# Side-chain changes in a nanobody against a RelE/ParE family toxin

The target was a type II toxin-antitoxin system RelE/ParE family toxin from Planctomycetia.

Target sequence: MAHTVIVFPQARADVRRNAEWLRRHFSARSADRWNDGIIAAIQTLANSPERCPQADEADDLGIDLRVLLSGRRPQVFRILFTFDAITVNVHRVRHAAQDRLTEDDI

Starting nanobody, numbered sequentially along the chain: QVQLQESGGGLVQAGGSLRLSCAASGNTSSILATGWYRQAPGKEREFVASIRSDGRINYADSVKGRFTISRDNAKNTVYLQMNSLKPEDTAVYYCAVIVAPDGSTGFGELYWGQGTQVTVSS

Computed backbone of the complex, before any changes:
Amino acid sequence: MAHTVIVFPQARADVRRNAEWLRRHFSARSADRWNDGIIAAIQTLANSPERCPQADEADDLGIDLRVLLSGRRPQVFRILFTFDAITVNVHRVRHAAQDRLTEDDI
Amino acid sequence: QVQLQESGGGLVQAGGSLRLSCAASGNTSSILATGWYRQAPGKEREFVASIRSDGRINYADSVKGRFTISRDNAKNTVYLQMNSLKPEDTAVYYCAVIVAPDGSTGFGELYWGQGTQVTVSS
């Protein structure tokens, strides 16, 4: 069943910040390629989001927070989301090397 | 874009019934689904029931057989009939709608009502 994918403002900001960083430190082309890749990865969550494992911090946060990994080393990102019967809600898009999420992050 | 008005909450004895309403106004032609969610004190908001524009209905396991969702298209109103209510059903109930993607991002938007309190006493 296809879910509607909702990307929260903080996740949109996460994506924008990394794309701006890539544009500044590499190129517009690199930023655009990464951006297109992350958007495409997020769109895959419309189908079978339950396939993704729980994030390490899910128990501490008390929610069924899932993770989809996107990209290749050293640019691997954690797409952190929750879902229900009709939506997938993308909370954050964080570089895999960043610290674990806390309640303030979601 | 879309405005939602919930009504029908209140105080009821365990075993009783309530009917919640969610009236939508504004750009309602783009609504893909309407859902009911609830949030009890100290807990995260959780899914209760939904009805899609194509008629597909989903329920959370905790409410199956007790709650019924329905839609009146002429009134742009979705109802949640809640029977055999239990104290654990106590929560603020929220109506939400999912609006069709606007093309450029491919992602949907979620609009929330203000919520209506349901309290079930033992």

Every structure and binding effect described here was a computational prediction, and none was measured.

Step 1. Against the running best, at this point the starting nanobody, the G108I variant lost heavily on predicted affinity. G108, in the binder's CDR3, had made a backbone-to-backbone hydrogen bond with V5 on a target strand. With isoleucine there, the complex could not be modelled reliably. Such close backbone pairing probably left little room for a branched side chain.

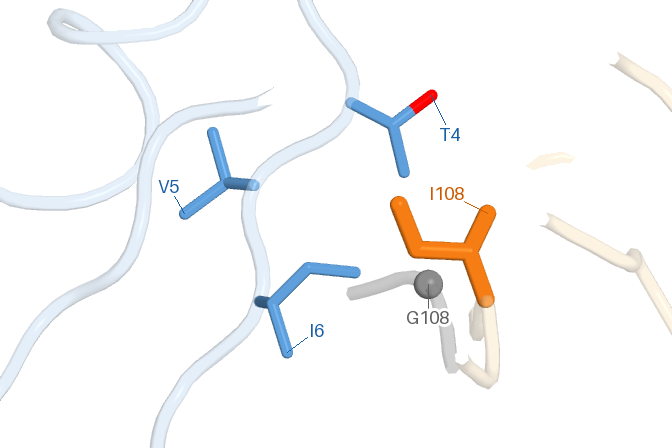
G108I laid onto the earlier design's pose near target T4, V5 and I6, with the old side chain in gray, the new one in orange and target residues in blue. The close-ups each come from a single predicted structure, whose polar contacts are dashed; some don't hold up in repeat predictions, and the text doesn't count them.

Step 2. For the S50L variant, we expected binding to be far weaker than the running best's. The small CDR2 serine had rested against I86 in a target loop, and with leucine the binder's placement became uncertain. Leucine beside isoleucine sounds like a good hydrophobic match, but it needs space, which this spot seemingly lacked.

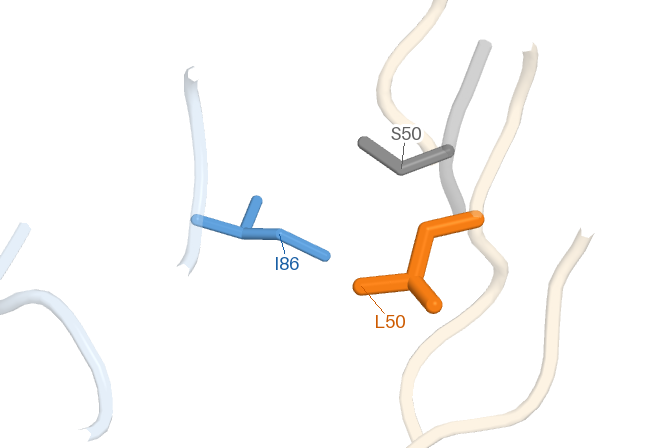
S50L in close-up with target I86.

Step 3. Predicted binding to the target under R52L was severely impaired. R52, also in CDR2, had hydrogen-bonded to the backbone of target A2, whereas the leucine variant found no dependable binding position. Leucine has neither arginine's reach nor its hydrogen-bond donors, so the change plausibly removed a polar anchor.

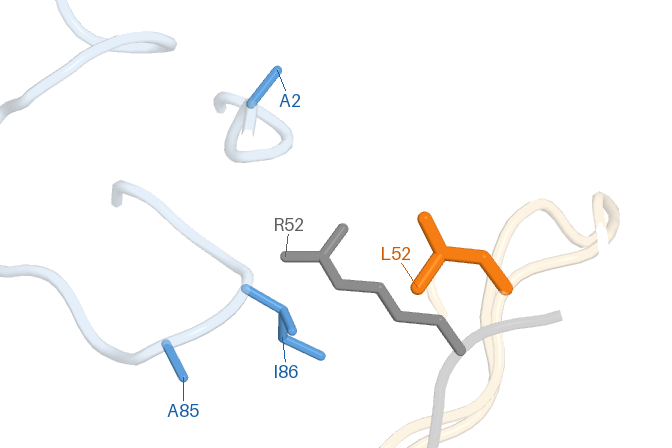
R52L shown with target A2, A85 and I86.

Step 4. When introduced into this binder, N58D improved predicted binding to the target. This CDR2 position lay against target A85 both before and after, while the binder's R52 gained a contact with target I86. Aspartate keeps roughly asparagine's shape and adds a negative charge, which may have helped to position that arginine. N58D was carried forward into the running best.

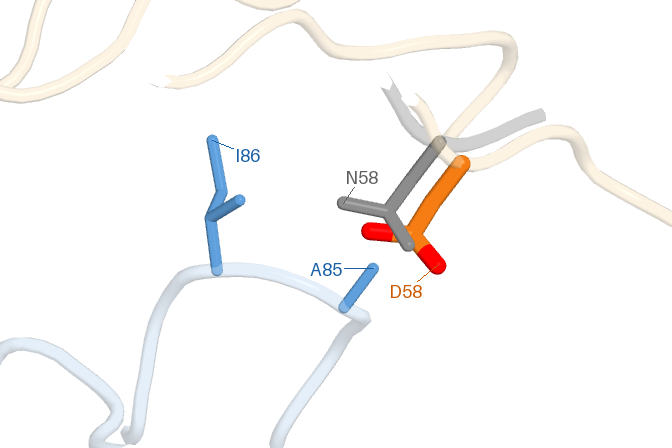
N58D beside target A85 and I86.

Step 5. With G108A, predicted binding went down. The glycine's backbone bond to target V5 gave way to glancing contacts with T4, V5, I6 and R12. The binder's E109 gained a salt bridge to target R12, but T105 lost its backbone hydrogen bond to target Q43, and F107 lost its contact with V5. Even a methyl group seemed enough to dislodge CDR3, and the salt bridge did not make up for it.

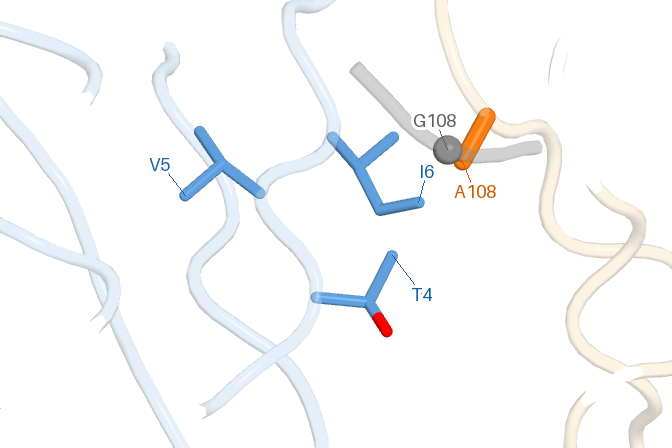
G108A alongside target T4, V5 and I6.

Step 6. The S50K variant's modelled binding fell far short of the running best's. Where serine had fitted against target I86, lysine left the complex without a well-defined arrangement. As with leucine, crowding was a likely cause, perhaps compounded by placing a charge against a hydrophobic side chain.

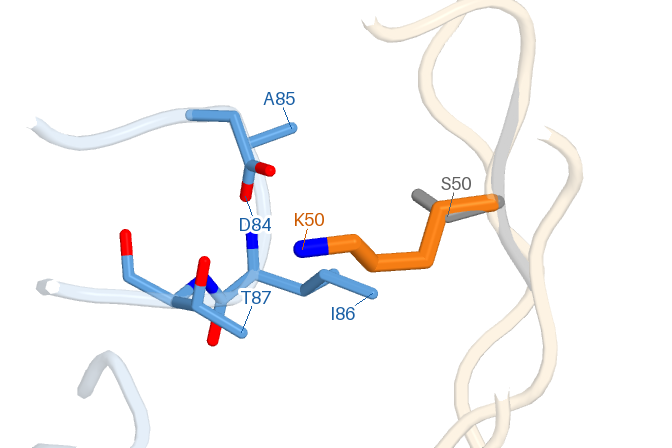
S50K laid onto the earlier design's pose, with target D84, A85, I86 and T87.

Step 7. Against the running best, the D58R variant lost by a wide margin on predicted affinity. The aspartate had sat against target A85, and with arginine no trustworthy complex emerged. The change both lengthened the side chain and reversed its charge, in a loop that already held the binder's R52 and R56. Either could have been the trouble.

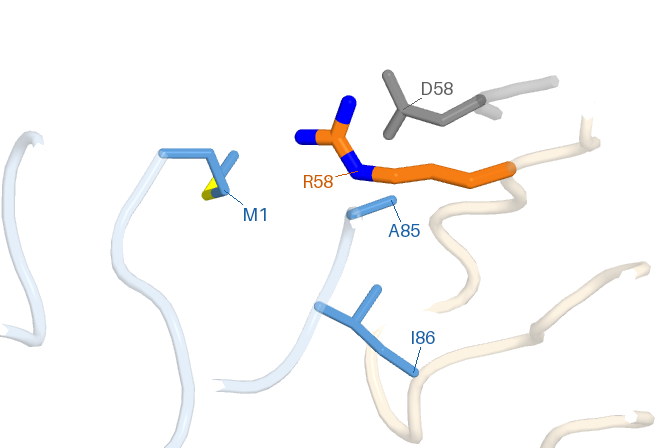
D58R shown with target M1, A85 and I86.

Step 8. For F107P, we expected much weaker binding than the running best's. The ring of F107, in CDR3, had nestled among target V5 and V7 on the strand and I39, I42 and Q43 on a helix. The proline variant could not be placed with any certainty. Proline would cover little of that largely hydrophobic patch, and it might also have distorted the backbone next to G108.

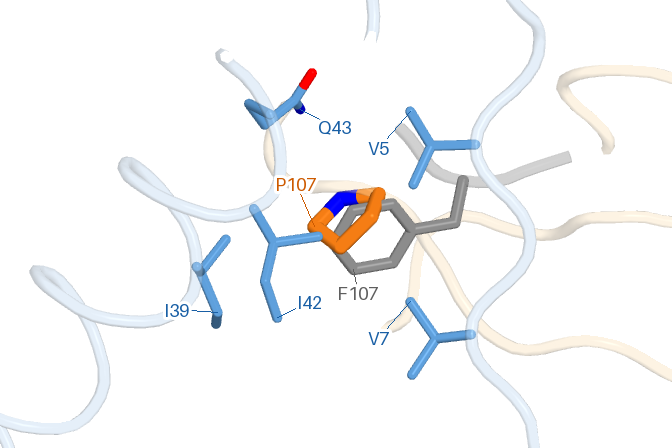
F107P with target V5, V7, I39, I42 and Q43.

Step 9. Under S50T, predicted binding was badly impaired. Threonine still lay against target I86, as serine had, but the binder's R52 lost a hydrogen bond to the backbone of target A85. One extra methyl group apparently disturbed the neighboring arginine. Taken with leucine and lysine, this suggested a tight size limit at position 50.

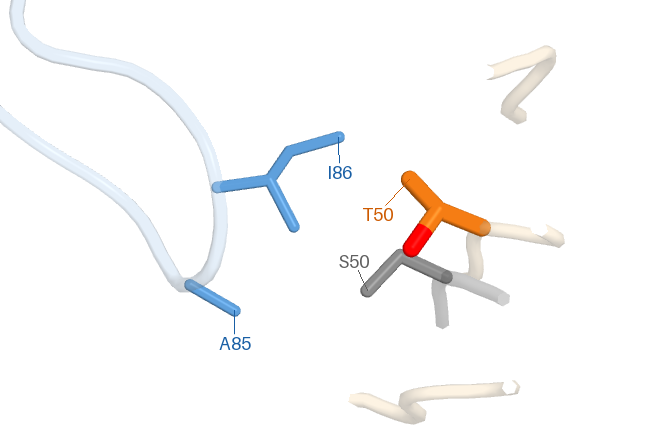
S50T next to target A85 and I86.

Step 10. Introducing I98V strengthened the binder's predicted hold on the target. At the start of CDR3, valine kept isoleucine's contacts with target T4, I86 and T87, and the binder's R52 picked up a contact with target M1. Valine is still branched and hydrophobic but one carbon smaller, which may have let the surfaces settle together more easily. I98V joined N58D in the running best.

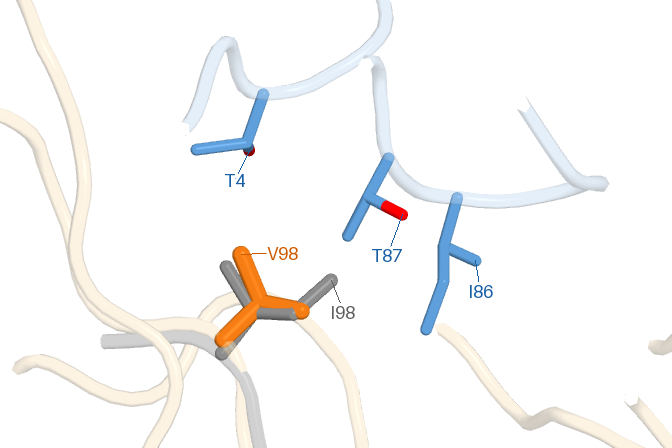
I98V among target T4, I86 and T87.

Step 11. With S104P, predicted binding stayed about where it was. This CDR3 serine had made no lasting contact with the target, and proline only grazed target Q43. The position seemed peripheral enough to accept a stiffer backbone without benefiting from it. The running best kept its serine.

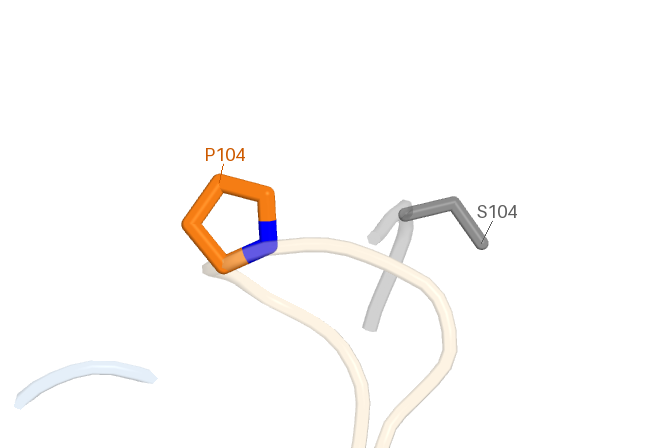
S104P with the old binder laid onto the new pose, and no target residue close enough to be drawn.

Step 12. The G108Q variant greatly underperformed the running best in predicted binding. Glycine's backbone had been paired with that of target V5, and with glutamine the model gave no reliable placement. A flexible polar side chain had now failed along with large and small hydrophobic ones. That pointed to a need for glycine itself, for its minimal size or its backbone freedom.

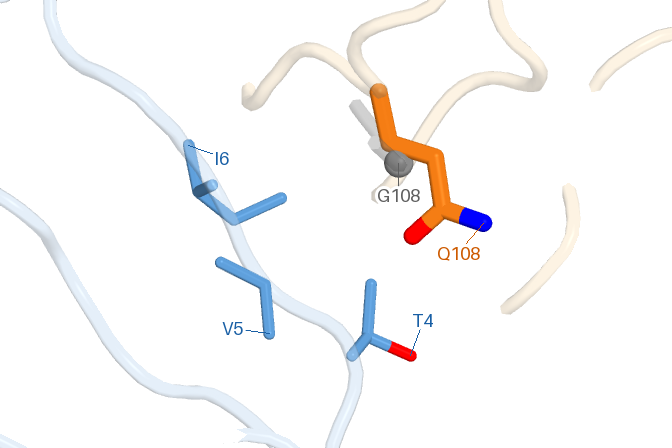
G108Q near target T4, V5 and I6.

Step 13. Against the running best, the D54I variant roughly tied on predicted affinity. The CDR2 aspartate had only brushed target M1, and isoleucine made no persistent contact at all. Trading a charge for a hydrophobic group probably mattered little because there was so little target within reach. The change was not kept.

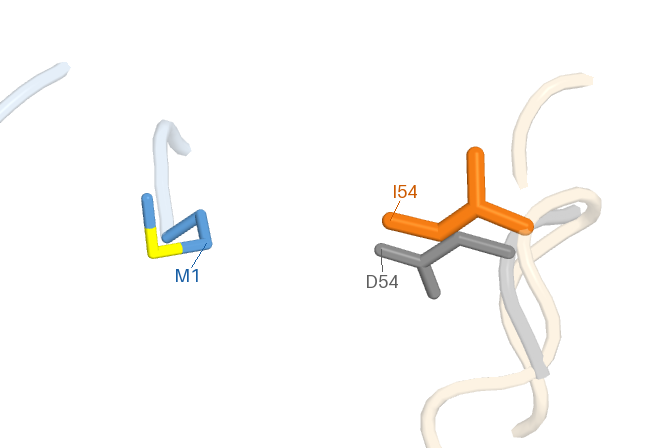
D54I shown with target M1.

Step 14. For the F107E variant, we expected binding to be far weaker than the running best's. The ring's broad contact with the target's strand and helix shrank to light touches on V5, R12 and Q43. A carboxylate is a poor partner for valines and isoleucines, and coming near the positive R12 evidently did not compensate.

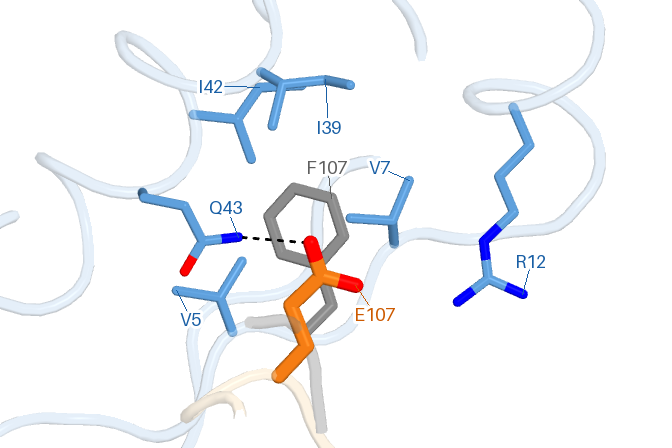
F107E with target V5, V7, R12, I39, I42 and Q43.

Step 15. Modelled binding under F107G was sharply reduced. Glycine only skimmed target V5, V7 and Q43, and the contacts with I39 and I42 disappeared. Elsewhere, the binder's L110 settled against target I6, while framework F47 lost its contact with target D84. Since glycine adds neither charge nor rigidity, the missing ring looked like the problem common to the changes at 107.

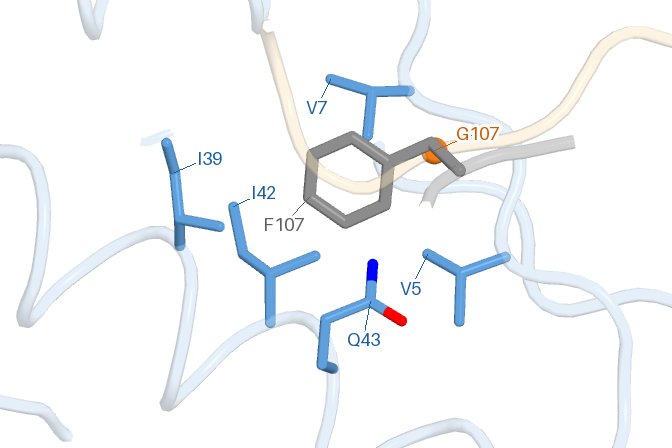
F107G with target V5, V7, I39, I42 and Q43.

Step 16. When introduced into this binder, G106R had essentially no effect on predicted binding. This CDR3 glycine had been in faint contact with target Q43, and arginine was in equally faint contact with I39 and Q43. Unlike position 108, this one apparently had room for a long side chain but offered it no firm partner. The running best stayed unchanged.

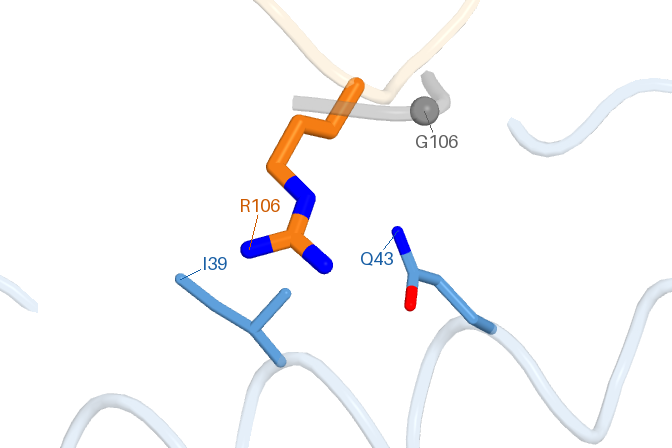
G106R beside target I39 and Q43.

Step 17. With G35S, predicted binding dropped steeply. Position 35, at the end of CDR1, made only marginal contact with target I86 as either glycine or serine, and the binder's L110 gained a contact with target I6. These contacts did not explain the loss. The added side chain might have crowded the nanobody's own residues.

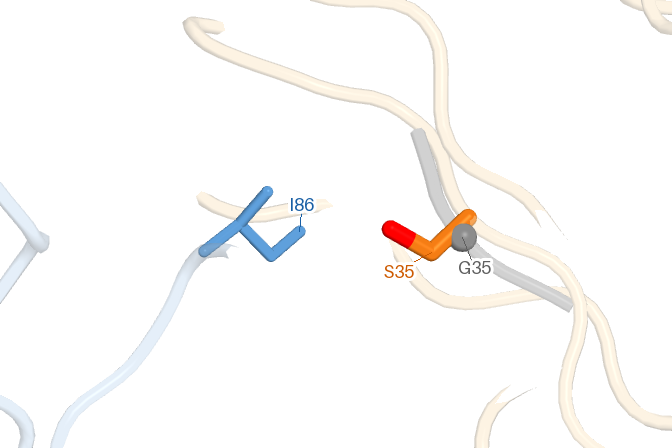
G35S shown with target I86.

Step 18. The L110S variant outperformed the running best in predicted binding. By this stage the CDR3 leucine lay only loosely against target I6 and T87, and serine kept just the light touch on I6. No new contact accounted for the gain, though a small polar residue may suit a partly exposed spot better than an underused leucine. L110S was carried forward with N58D and I98V.

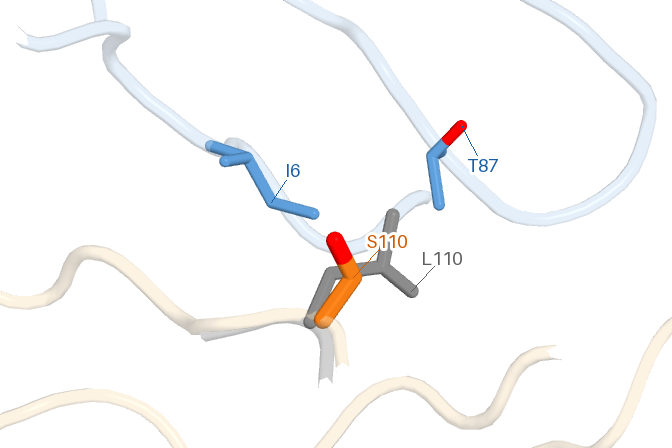
L110S near target I6 and T87.

Step 19. Against the running best, the G35T variant lost heavily on predicted affinity. Threonine, like the glycine it replaced, hardly reached target I86, so again the contacts gave no explanation. With serine also costly, the simplest inference was that this position had no room for an added side chain.

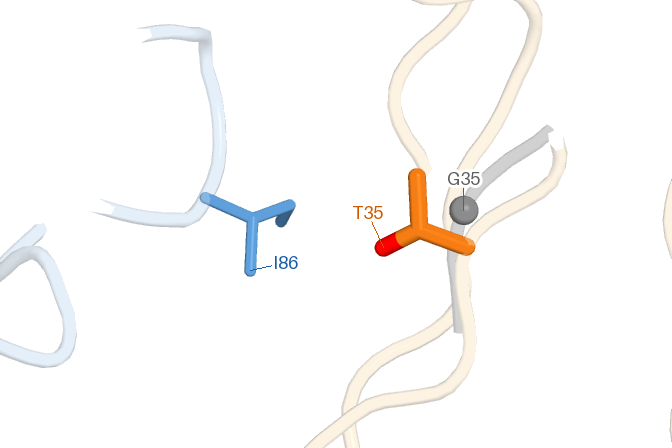
G35T shown with target I86.

The best design overall was the one from step 18, carrying N58D, I98V and L110S. It was predicted to bind far better than the starting nanobody, and its interface was modelled with confidence.

Final sequence: QVQLQESGGGLVQAGGSLRLSCAASGNTSSILATGWYRQAPGKEREFVASIRSDGRIDYADSVKGRFTISRDNAKNTVYLQMNSLKPEDTAVYYCAVVVAPDGSTGFGESYWGQGTQVTVSS

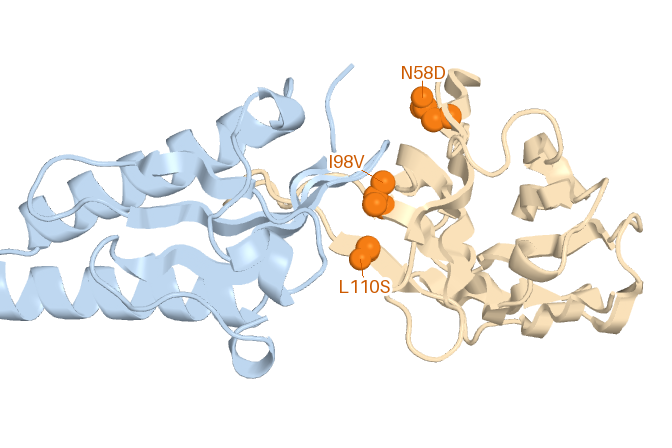
The whole final complex, with the target in pale blue, the binder in pale orange and the side chains that differ from the start as orange spheres.

So what did this target want from a binder? Along its strand and helix, the predictions favored a large hydrophobic side chain, here F107, covering target V5, V7, I39, I42 and Q43. Next to it they favored glycine at binder position 108, whose backbone paired with target V5.

Around the target's loop from D84 to I86, they favored compact residues: glycine at binder position 35, serine at 50, aspartate at 58 against target A85, and valine at 98 against target T4, I86 and T87. The binder's R52 supplied a long hydrogen-bond donor for the backbones of target A2 and A85. The final model also had binder Y37 hydrogen-bonded to target D84, F47 against D84 and A85, A33 against I86, E44 against I63 and R56 against M1, although none of those binder positions was varied.

At the margins, serine was preferred to leucine at binder position 110, while the changes tried at 54, 104 and 106 made little difference. The predictions argued against adding bulk at 35, 50 or 108, removing the ring at 107, replacing R52 with leucine, or putting arginine at 58. Every predicted gain came from a side chain of similar or smaller size, with the central contacts left in place.